# Substitutions in a nanobody against a Salmonella cytoplasmic protein

The starting design is a 114-residue nanobody that sits against a mostly helical surface of a Salmonella cytoplasmic protein, mainly through CDR1 and CDR2. The target sequence may be just one domain of that protein.

Target: MLTNVKEIKAIDFFTTGISMVNDKDTAVLISELMLRFGKEVDESVAVVQSRCDEDEFKVYREAVGFIMDEMLIKIMNPLYEKHPEIKPKGLK

Starting nanobody: QVQLVESGGGLVQAGGSLRLSCAASGSKYFLREMGWYRQAPGKQRELVAAITIFGKIYYADSVKGRFTLSRDNAKNTVYLQMNSLKPEDTAVYYCNVIQGQEYWGQGTQVTVSS

The predicted pose of the binder on its target:
């Protein structure tokens, strides 16, 4: 058992056979959560763009970018690899 | 690993229109962002328009109302419809795609004559 949670990575899950959320109904709930969170975080970047100066917008957009990369790489991509049928097709 | 195929640049008179296309291939995973940047001679590369995986579109103020970004998710392709073109839109336009790291196209020249 790993004693440091920060050392558990998406690659380790695939290597050990541990998959991201086997239960399909639970995977649907997590997918919906990730999509809502992503949409709301995107909307917050637009608020910063409209109300703050360009340098603040660039810094905030970059910070959000790192957060979204982690969501995609560590949760959404493994989730949809396991459950390709729930993968969104028409992102707006 | 991600490969980008850009098309649609060229020479056009002021007031005219062009449509740029960028198709991304070589990835089975979602692309966090796709879009267009441009660089005029002697200037820094600037964002023109980008669309995130969640559907939010960002435009540079200088192109709002004249340029429209759209995405065909089935083809992993973005289109930039450029209307009411001005000489100051003259630049090399680069497709940009983000999937963890950034990927850039070779660029396509857009030249708007007066």
């Amino acid at each position: 058992m790993l004693t440091n949670v920060k050392e558990i990575k998406a690659i380790d899950f695939f290597t050990t056979g541990i998959s991201m959320v086997n239960d399909k109904d639970t995977a649907v709930l997590i997918s919906e959560l990730m999509l809502r969170f992503g949409k709301e975080v995107d909307e917050s970047v637009a608020v910063v763009q409209s109300r703050c100066d360009e340098d603040e917008f660039k810094v905030y957009r970059e910070a959000v970018g790192f957060i979204m990369d982690e969501m995609l790489i560590k949760i959404m991509n493994p989730l949809y690899e396991k459950h390709p049928e729930i993968k969104p097709k028409g992102l707006k | 690993q991600v490969q980008l195929v850009e098309s649609g640049g060229g020479l056009v008179q002021a007031g005219g229109s062009l449509r740029l296309s960028c198709a991304a291939s070589g990835s089975k995973y979602f692309l966090r962002e796709m879009g267009w940047y441009r660089q005029a001679p002697g200037k820094q590369r600037e964002l023109v328009a980008a669309i995130t995986i969640f559907g939010k579109i960002y435009y540079a103020d200088s192109v709002k109302g004249r340029f429209t970004l759209s995405r065909d998710n089935a083809k992993n392709t973005v289109y930039l419809q450029m209307n009411s073109l001005k000489p100051e839109d003259t630049a090399v336009y680069y497709c940009n795609v983000i999937q963890g790291q950034e990927y850039w196209g070779q660029g396509t020249q857009v030249t708007v004559s007066s």

Structures and binding outcomes here are all computed, and nothing has been measured. Numbering runs sequentially along each chain and follows no antibody scheme.

In CDR1, binder K28, R32 and E33 form salt bridges with target E81, D69 and R61, respectively. Binder Y29 rests on target N77, and binder F30 on target L72, Y80 and K87. In CDR2, binder F54 nestles among target L35, G38, D42, M68 and M76, while binder T52, K56 and Y58 gather around target D42.

Each variant is built on the best design so far and compared with it. All substitutions are in the nanobody.

## F30->D and L31->P

With F30->D and L31->P in CDR1, predicted binding is much weaker. No reliable bound structure emerges. The aspartate removes a ring that lay against target L72, Y80 and K87, and the proline constrains the backbone at a position with no consistent target contact. Either change, or their combination, could be responsible.

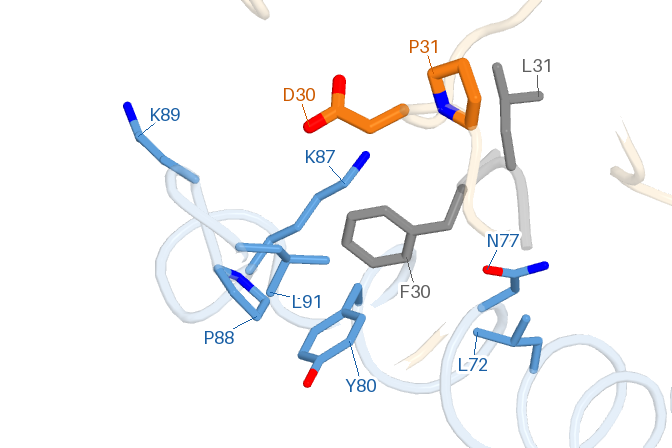
F30->D and L31->P overlaid on the earlier pose near target L72, Y80 and K87, with old side chains gray, new ones orange and target residues blue. The close-ups each come from a single predicted structure, whose polar contacts are dashed; the text follows the consensus of the predictions, so the two can differ.

## R32->N and Y58->E

Combining R32->N in CDR1 with Y58->E in CDR2 sharply decreases predicted affinity, and the nanobody cannot be placed with confidence. Asparagine cannot reproduce the arginine's salt bridge to target D69 or its reach along M68 and L72. Glutamate replaces a ring covering target V45 and A46, and may put negative charge close to target D42.

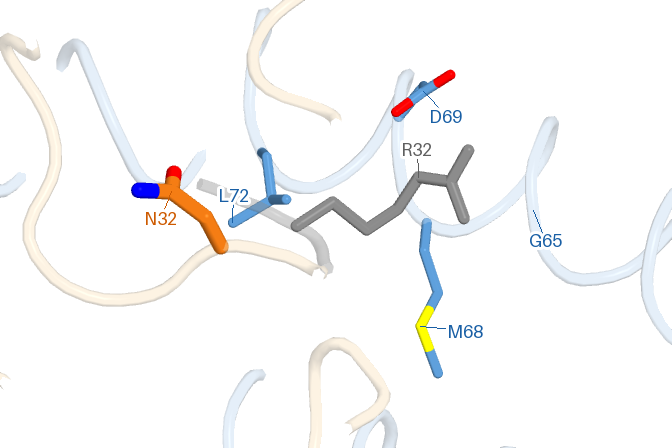
R32->N overlaid on the earlier pose beside target G65, M68, D69 and L72.

## R32->H and K56->Y

The variant with R32->H and K56->Y in CDR2 underperforms badly in silico, again without a dependable binding mode. Histidine is shorter than arginine and mostly neutral, while tyrosine replaces a lysine beside target D42 and A46. Losing both positive charges plausibly hurts on this acidic surface.

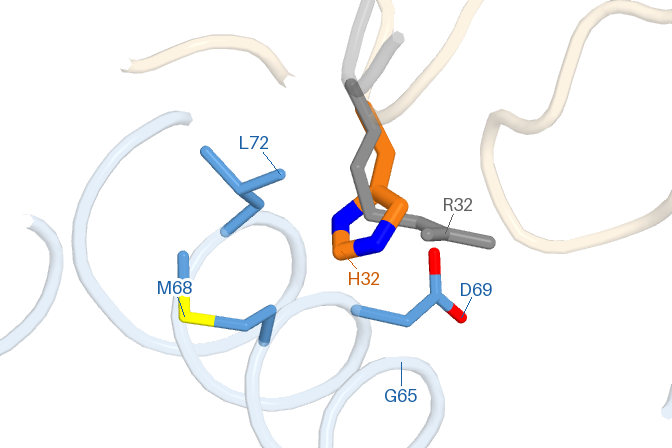
R32->H with target G65, M68, D69 and L72.

## Y29->F, F30->V and G100->P

Computed binding goes down with Y29->F and F30->V in CDR1 plus G100->P in CDR3. Binder F29 keeps the contact with target N77. Binder V30 leaves target L72, Y80 and K87 for L91 and K92, and binder P100 settles against target D69 and I73. The proline's added contact evidently does not offset whatever the set costs.

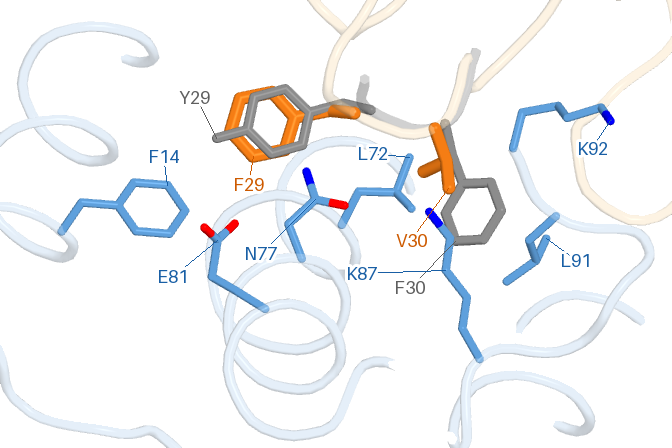
F30->V and Y29->F among target L72, N77, K87, L91 and K92.

## Y29->N and F30->I

Y29->N together with F30->I is expected to reduce affinity. Binder N29 loses hold of target N77. Binder I30 keeps target L72 and K87 and reaches L91, but gives up Y80. Both side chains are smaller than the rings they replace, so lost surface coverage is a reasonable explanation.

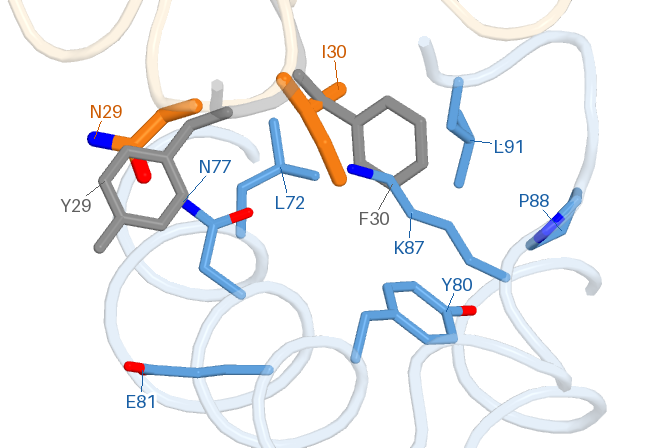
F30->I and Y29->N near target L72, N77, Y80, K87 and L91.

## K28->W and F54->Y

Predicted affinity decreases steeply for K28->W with F54->Y, and the model finds no convincing complex. Tryptophan cannot make the lysine's salt bridge to target E81. Tyrosine adds a hydroxyl to a largely nonpolar pocket lined by target L35, M68 and M76, where it may lack room or a hydrogen-bond partner.

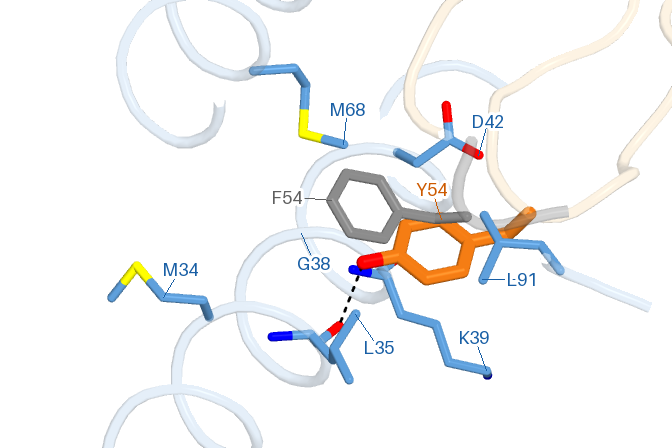
F54->Y with target L35, G38, D42 and M68.

## K28->G and R32->N

Pairing K28->G with R32->N makes predicted binding far weaker, with no trustworthy pose to inspect. These substitutions remove the charges that paired with target E81 and D69, and glycine may also loosen CDR1. The starting design remains the best design so far.

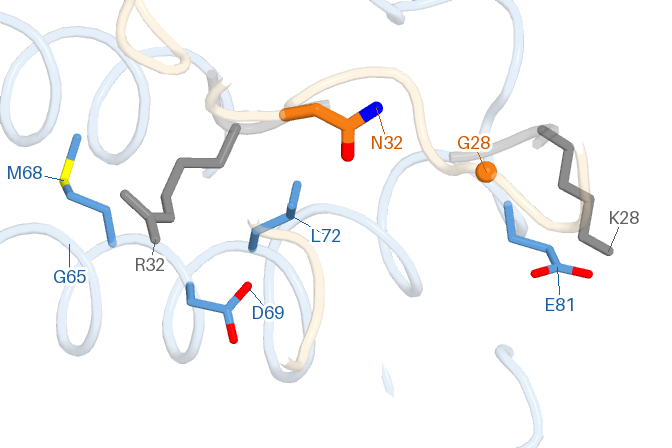
R32->N and K28->G with target M68, D69, L72 and E81.

## I57->T and Y58->F

With I57->T and Y58->F in CDR2, predicted affinity increases. Binder position 57 makes no lasting target contact before or after. Binder F58 gives up the tyrosine's hydrogen bond to the target D42 backbone, keeps target V45 and A46, and adds target F57. Elsewhere, framework N73 of the binder gains a hydrogen bond to the target G90 backbone.

A fully nonpolar ring may suit this hydrophobic patch better, although the threonine could contribute indirectly. Both substitutions are carried forward.

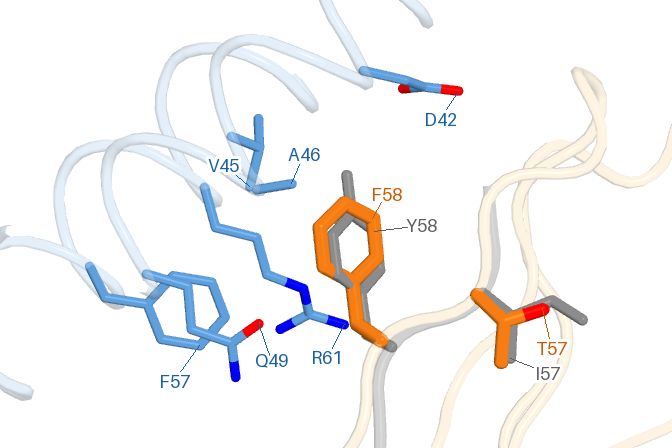
Y58->F and I57->T near target D42, V45, A46 and F57.

## R32->W, F54->K and K56->R

Computed binding goes down sharply with R32->W, F54->K and K56->R, and the placement becomes uncertain. Tryptophan removes the salt bridge to target D69. Lysine puts a charge where the phenylalanine met target L35, M71 and M76, which is probably costly. Arginine keeps the charge of binder K56, now paired with target E43, but changes its shape.

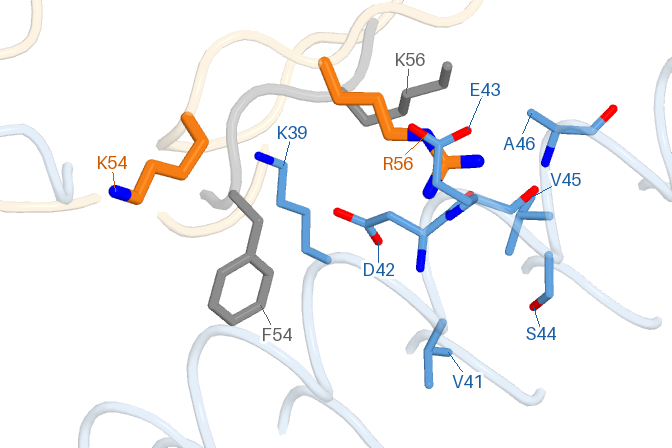
F54->K and K56->R overlaid on the earlier pose near target K39, D42, E43 and A46.

## F30->Y and T52->L

F30->Y combined with T52->L in CDR2 is expected to reduce affinity greatly. The prediction does not settle on a credible complex. Leucine is bulkier than threonine and lacks the hydroxyl that hydrogen-bonded to target D42. Tyrosine must fit an extra hydroxyl among target L72, Y80, K87, L91 and K92.

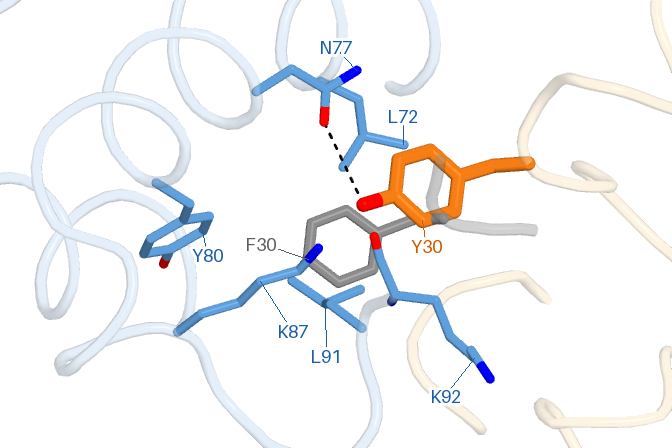
F30->Y among target L72, Y80, K87, L91 and K92.

## F30->D and I98->E

The variant carrying F30->D and the CDR3 substitution I98->E outperforms the best design so far in silico. Binder D30 trades the ring's contacts with target L72 and Y80 for a salt bridge to K87, while staying against L91 and K92. Binder I98 only grazed target D69, and E98 has no persistent contact. The binder G100 backbone gains a hydrogen bond to target D69.

A small acid seems to suit this lysine-rich target loop. F30->D also appeared in the first variant, so its company and background evidently matter. Both substitutions are kept.

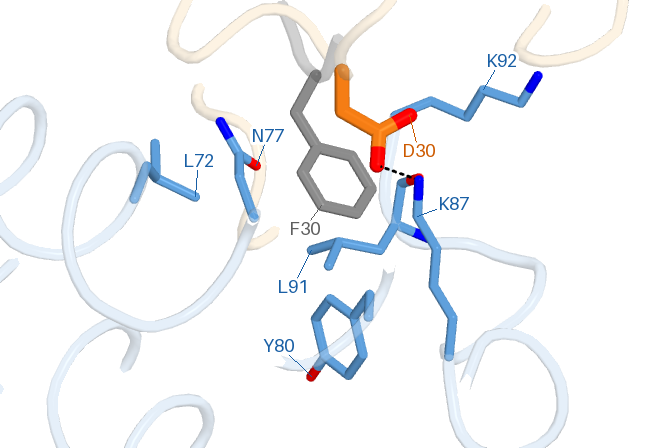
F30->D with target L72, Y80, K87, L91 and K92.

## D30->E and R32->Y

Predicted binding is much weaker with D30->E and R32->Y. The nanobody moves on the target, and neither new side chain finds a stable contact. The salt bridges to target K87 and D69 disappear, as do the links from binder K28 and Y29 to target E81 and N77. Keeping a negative charge at binder position 30 is not enough to hold this combination in place.

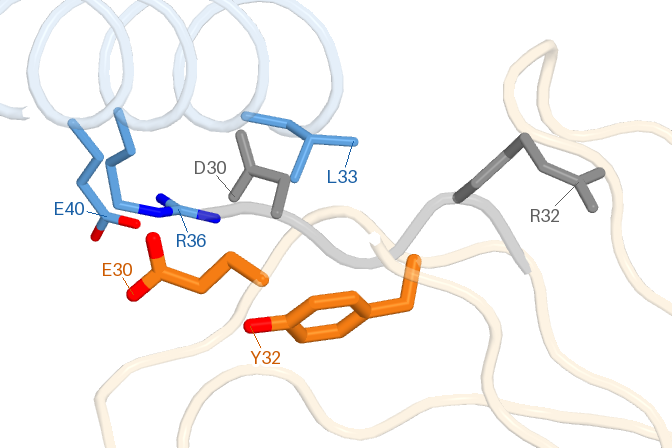
R32->Y and D30->E near target L33, R36 and E40, with the old binder overlaid on the new pose.

## D30->L, K56->R and F58->Y

D30->L, K56->R and F58->Y together decrease predicted affinity by a wide margin. Binder L30 spreads over target L72, M76, Y80, K87 and L91, and binder Y58 regains the hydrogen bond to the target D42 backbone. However, the salt bridges to target K87 and E43 are gone. Binder Y29 also loses target E81, and binder L47 loses target F57. The added nonpolar contact apparently cannot repay these losses.

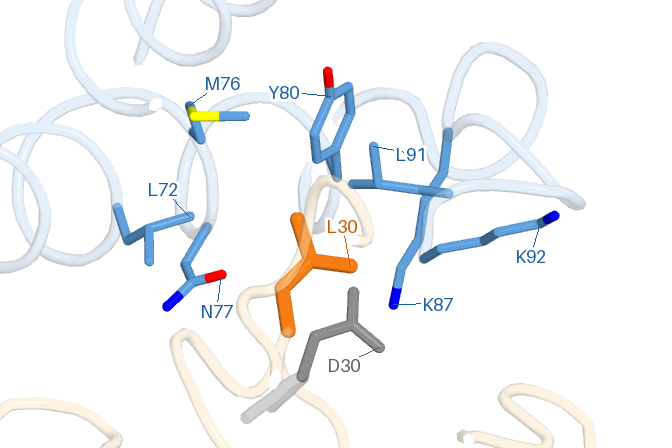
D30->L among target L72, M76, N77, Y80, K87 and L91.

## D30->N, L31->P and R32->Y

Computed binding goes up with the consecutive CDR1 substitutions D30->N, L31->P and R32->Y. Binder N30 exchanges the salt bridge with target K87 for a hydrogen bond to the target K92 backbone, and binder P31 just brushes target L72. Binder Y32 gives up target D69 but hydrogen-bonds to target D42, laying its ring along V64, G65, M68 and L72. The binder S27 backbone also bonds to target K92, while binder F54 trades target K39 and M71 for M68.

Both L31->P and R32->Y appeared earlier in variants predicted to bind much more weakly. The three residues may work as a unit, with proline shaping the loop so its neighbors reach their partners. All three are carried forward.

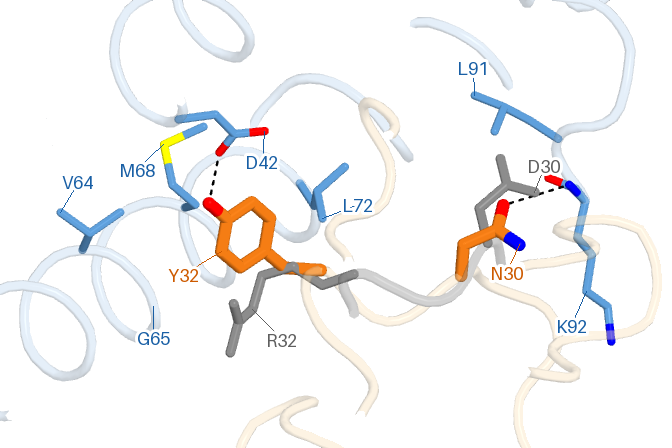
R32->Y and D30->N with target D42, V64, M68, L72 and K92.

## E33->D and Y59->S

E33->D in CDR1 with Y59->S in CDR2 underperforms heavily in silico and yields no well-defined complex. Aspartate may be too short to keep the salt bridge to target R61. Binder Y59 bonded to target Q49 through its backbone, which serine could also do, so any cost there is probably indirect.

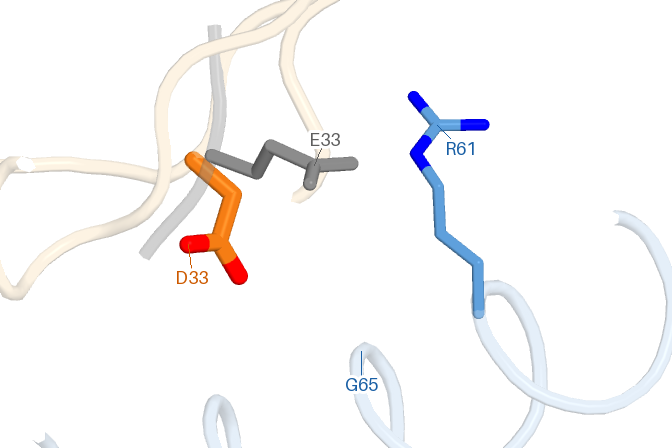
E33->D overlaid on the earlier pose beside target R61 and G65.

## Y32->A and F54->P

Predicted affinity decreases drastically with Y32->A and F54->P, leaving no reliable docking position. Both rings lay against target M68 and reached target D42. Removing them probably hollows out the center of the interface, and proline may also distort CDR2.

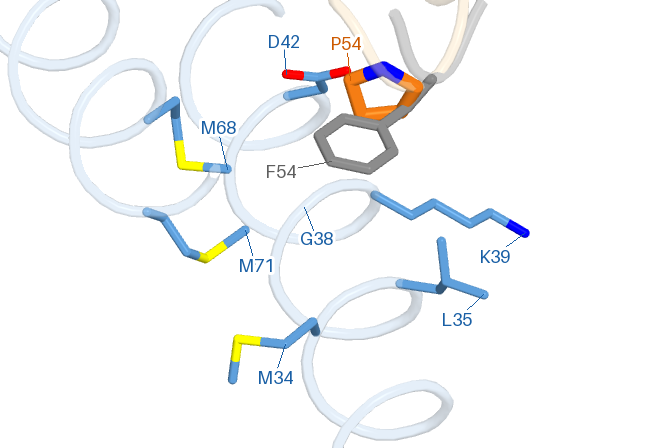
F54->P overlaid on the earlier pose near target L35, G38, D42 and M68.

## Y29->T and N30->Y

For Y29->T with N30->Y, predicted binding is far weaker. Binder T29 still touches target N77 but loses E81. Binder Y30 leans on target L91 and no longer bonds to K92. The backbone hydrogen bonds from binder S27, A74 and G100 to target K92, G90 and D69 also go. New contacts appear, including a bond from the binder Y32 backbone to target D69, but they seem a poor exchange.

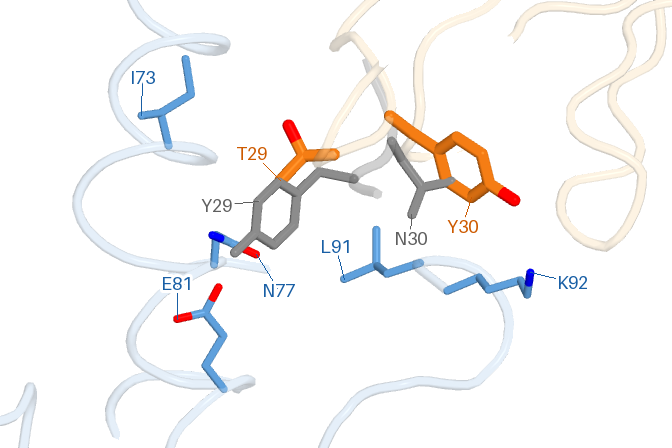
N30->Y and Y29->T near target N77, E81, L91 and K92.

## P31->F, E98->S and Q101->V

P31->F, with E98->S and Q101->V in CDR3, is expected to reduce affinity severely. The nanobody adopts another orientation, in which binder V101 meets target F57 and neither F31 nor S98 holds a contact. Serine removes an unfavorable charge near target D69, but the glutamate's contact with target F66 goes too. Losing the proline may unsettle CDR1, though the contacts do not identify the cause.

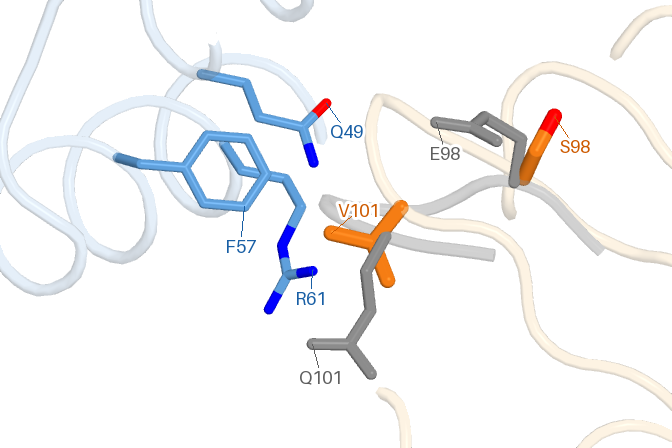
Q101->V and E98->S near target Q49, F57 and R61, with the old binder overlaid on the new pose.

## The final design

The best design overall is the variant that introduced D30->N, L31->P and R32->Y. Relative to the start, it carries F30->N, L31->P, R32->Y, I57->T, Y58->F and I98->E. Its predicted binding is much stronger than that of the starting design, and its interface is modeled with confidence.

Final nanobody: QVQLVESGGGLVQAGGSLRLSCAASGSKYNPYEMGWYRQAPGKQRELVAAITIFGKTFYADSVKGRFTLSRDNAKNTVYLQMNSLKPEDTAVYYCNVEQGQEYWGQGTQVTVSS

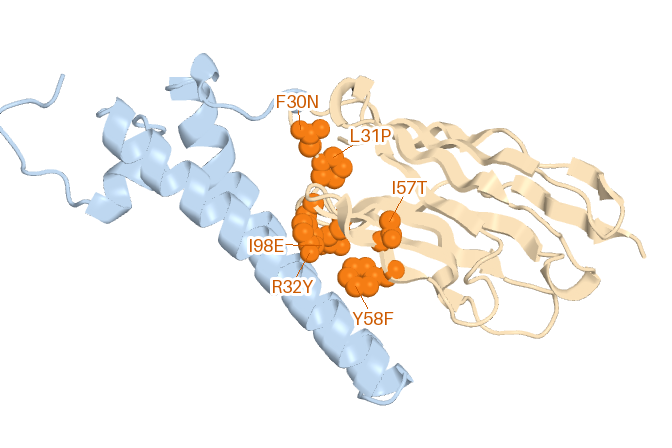
The whole final complex, with the target pale blue, the binder pale orange and side chains that differ from the start as orange spheres.

## What this target wants from a binder

Every variant changes several residues, so these preferences are inferred from combinations.

At the center, the predictions favor aromatic rings and nonpolar contact. Binder F54 fills the pocket by target L35, M68 and M76, binder I53 covers target L72 and L91, and binder F58 covers target V45, A46 and F57. Hydroxyls on binder T52 and Y32 satisfy target D42. Tyrosine at binder position 32 is favored only as part of the N30, P31, Y32 stretch, and the earlier improvements both retain arginine there.

Around the rim, the predictions favor complementary charges with enough reach: binder K28 for target E81, binder K56 for target E43, and binder E33 for target R61. Binder Y29 adds a ring against target N77 and a hydrogen bond to target E81. Facing the target loop from K87 to K92, binder position 30 does best with a short polar side chain, aspartate or asparagine, depending on its neighbors.

The predictions disfavor combinations that replace binder F54, remove or shorten the rim charges, or put an aliphatic residue, tyrosine or glutamate at binder position 30. They also favor judging CDR1 substitutions together, since the same residue can appear in both stronger and weaker predicted binders.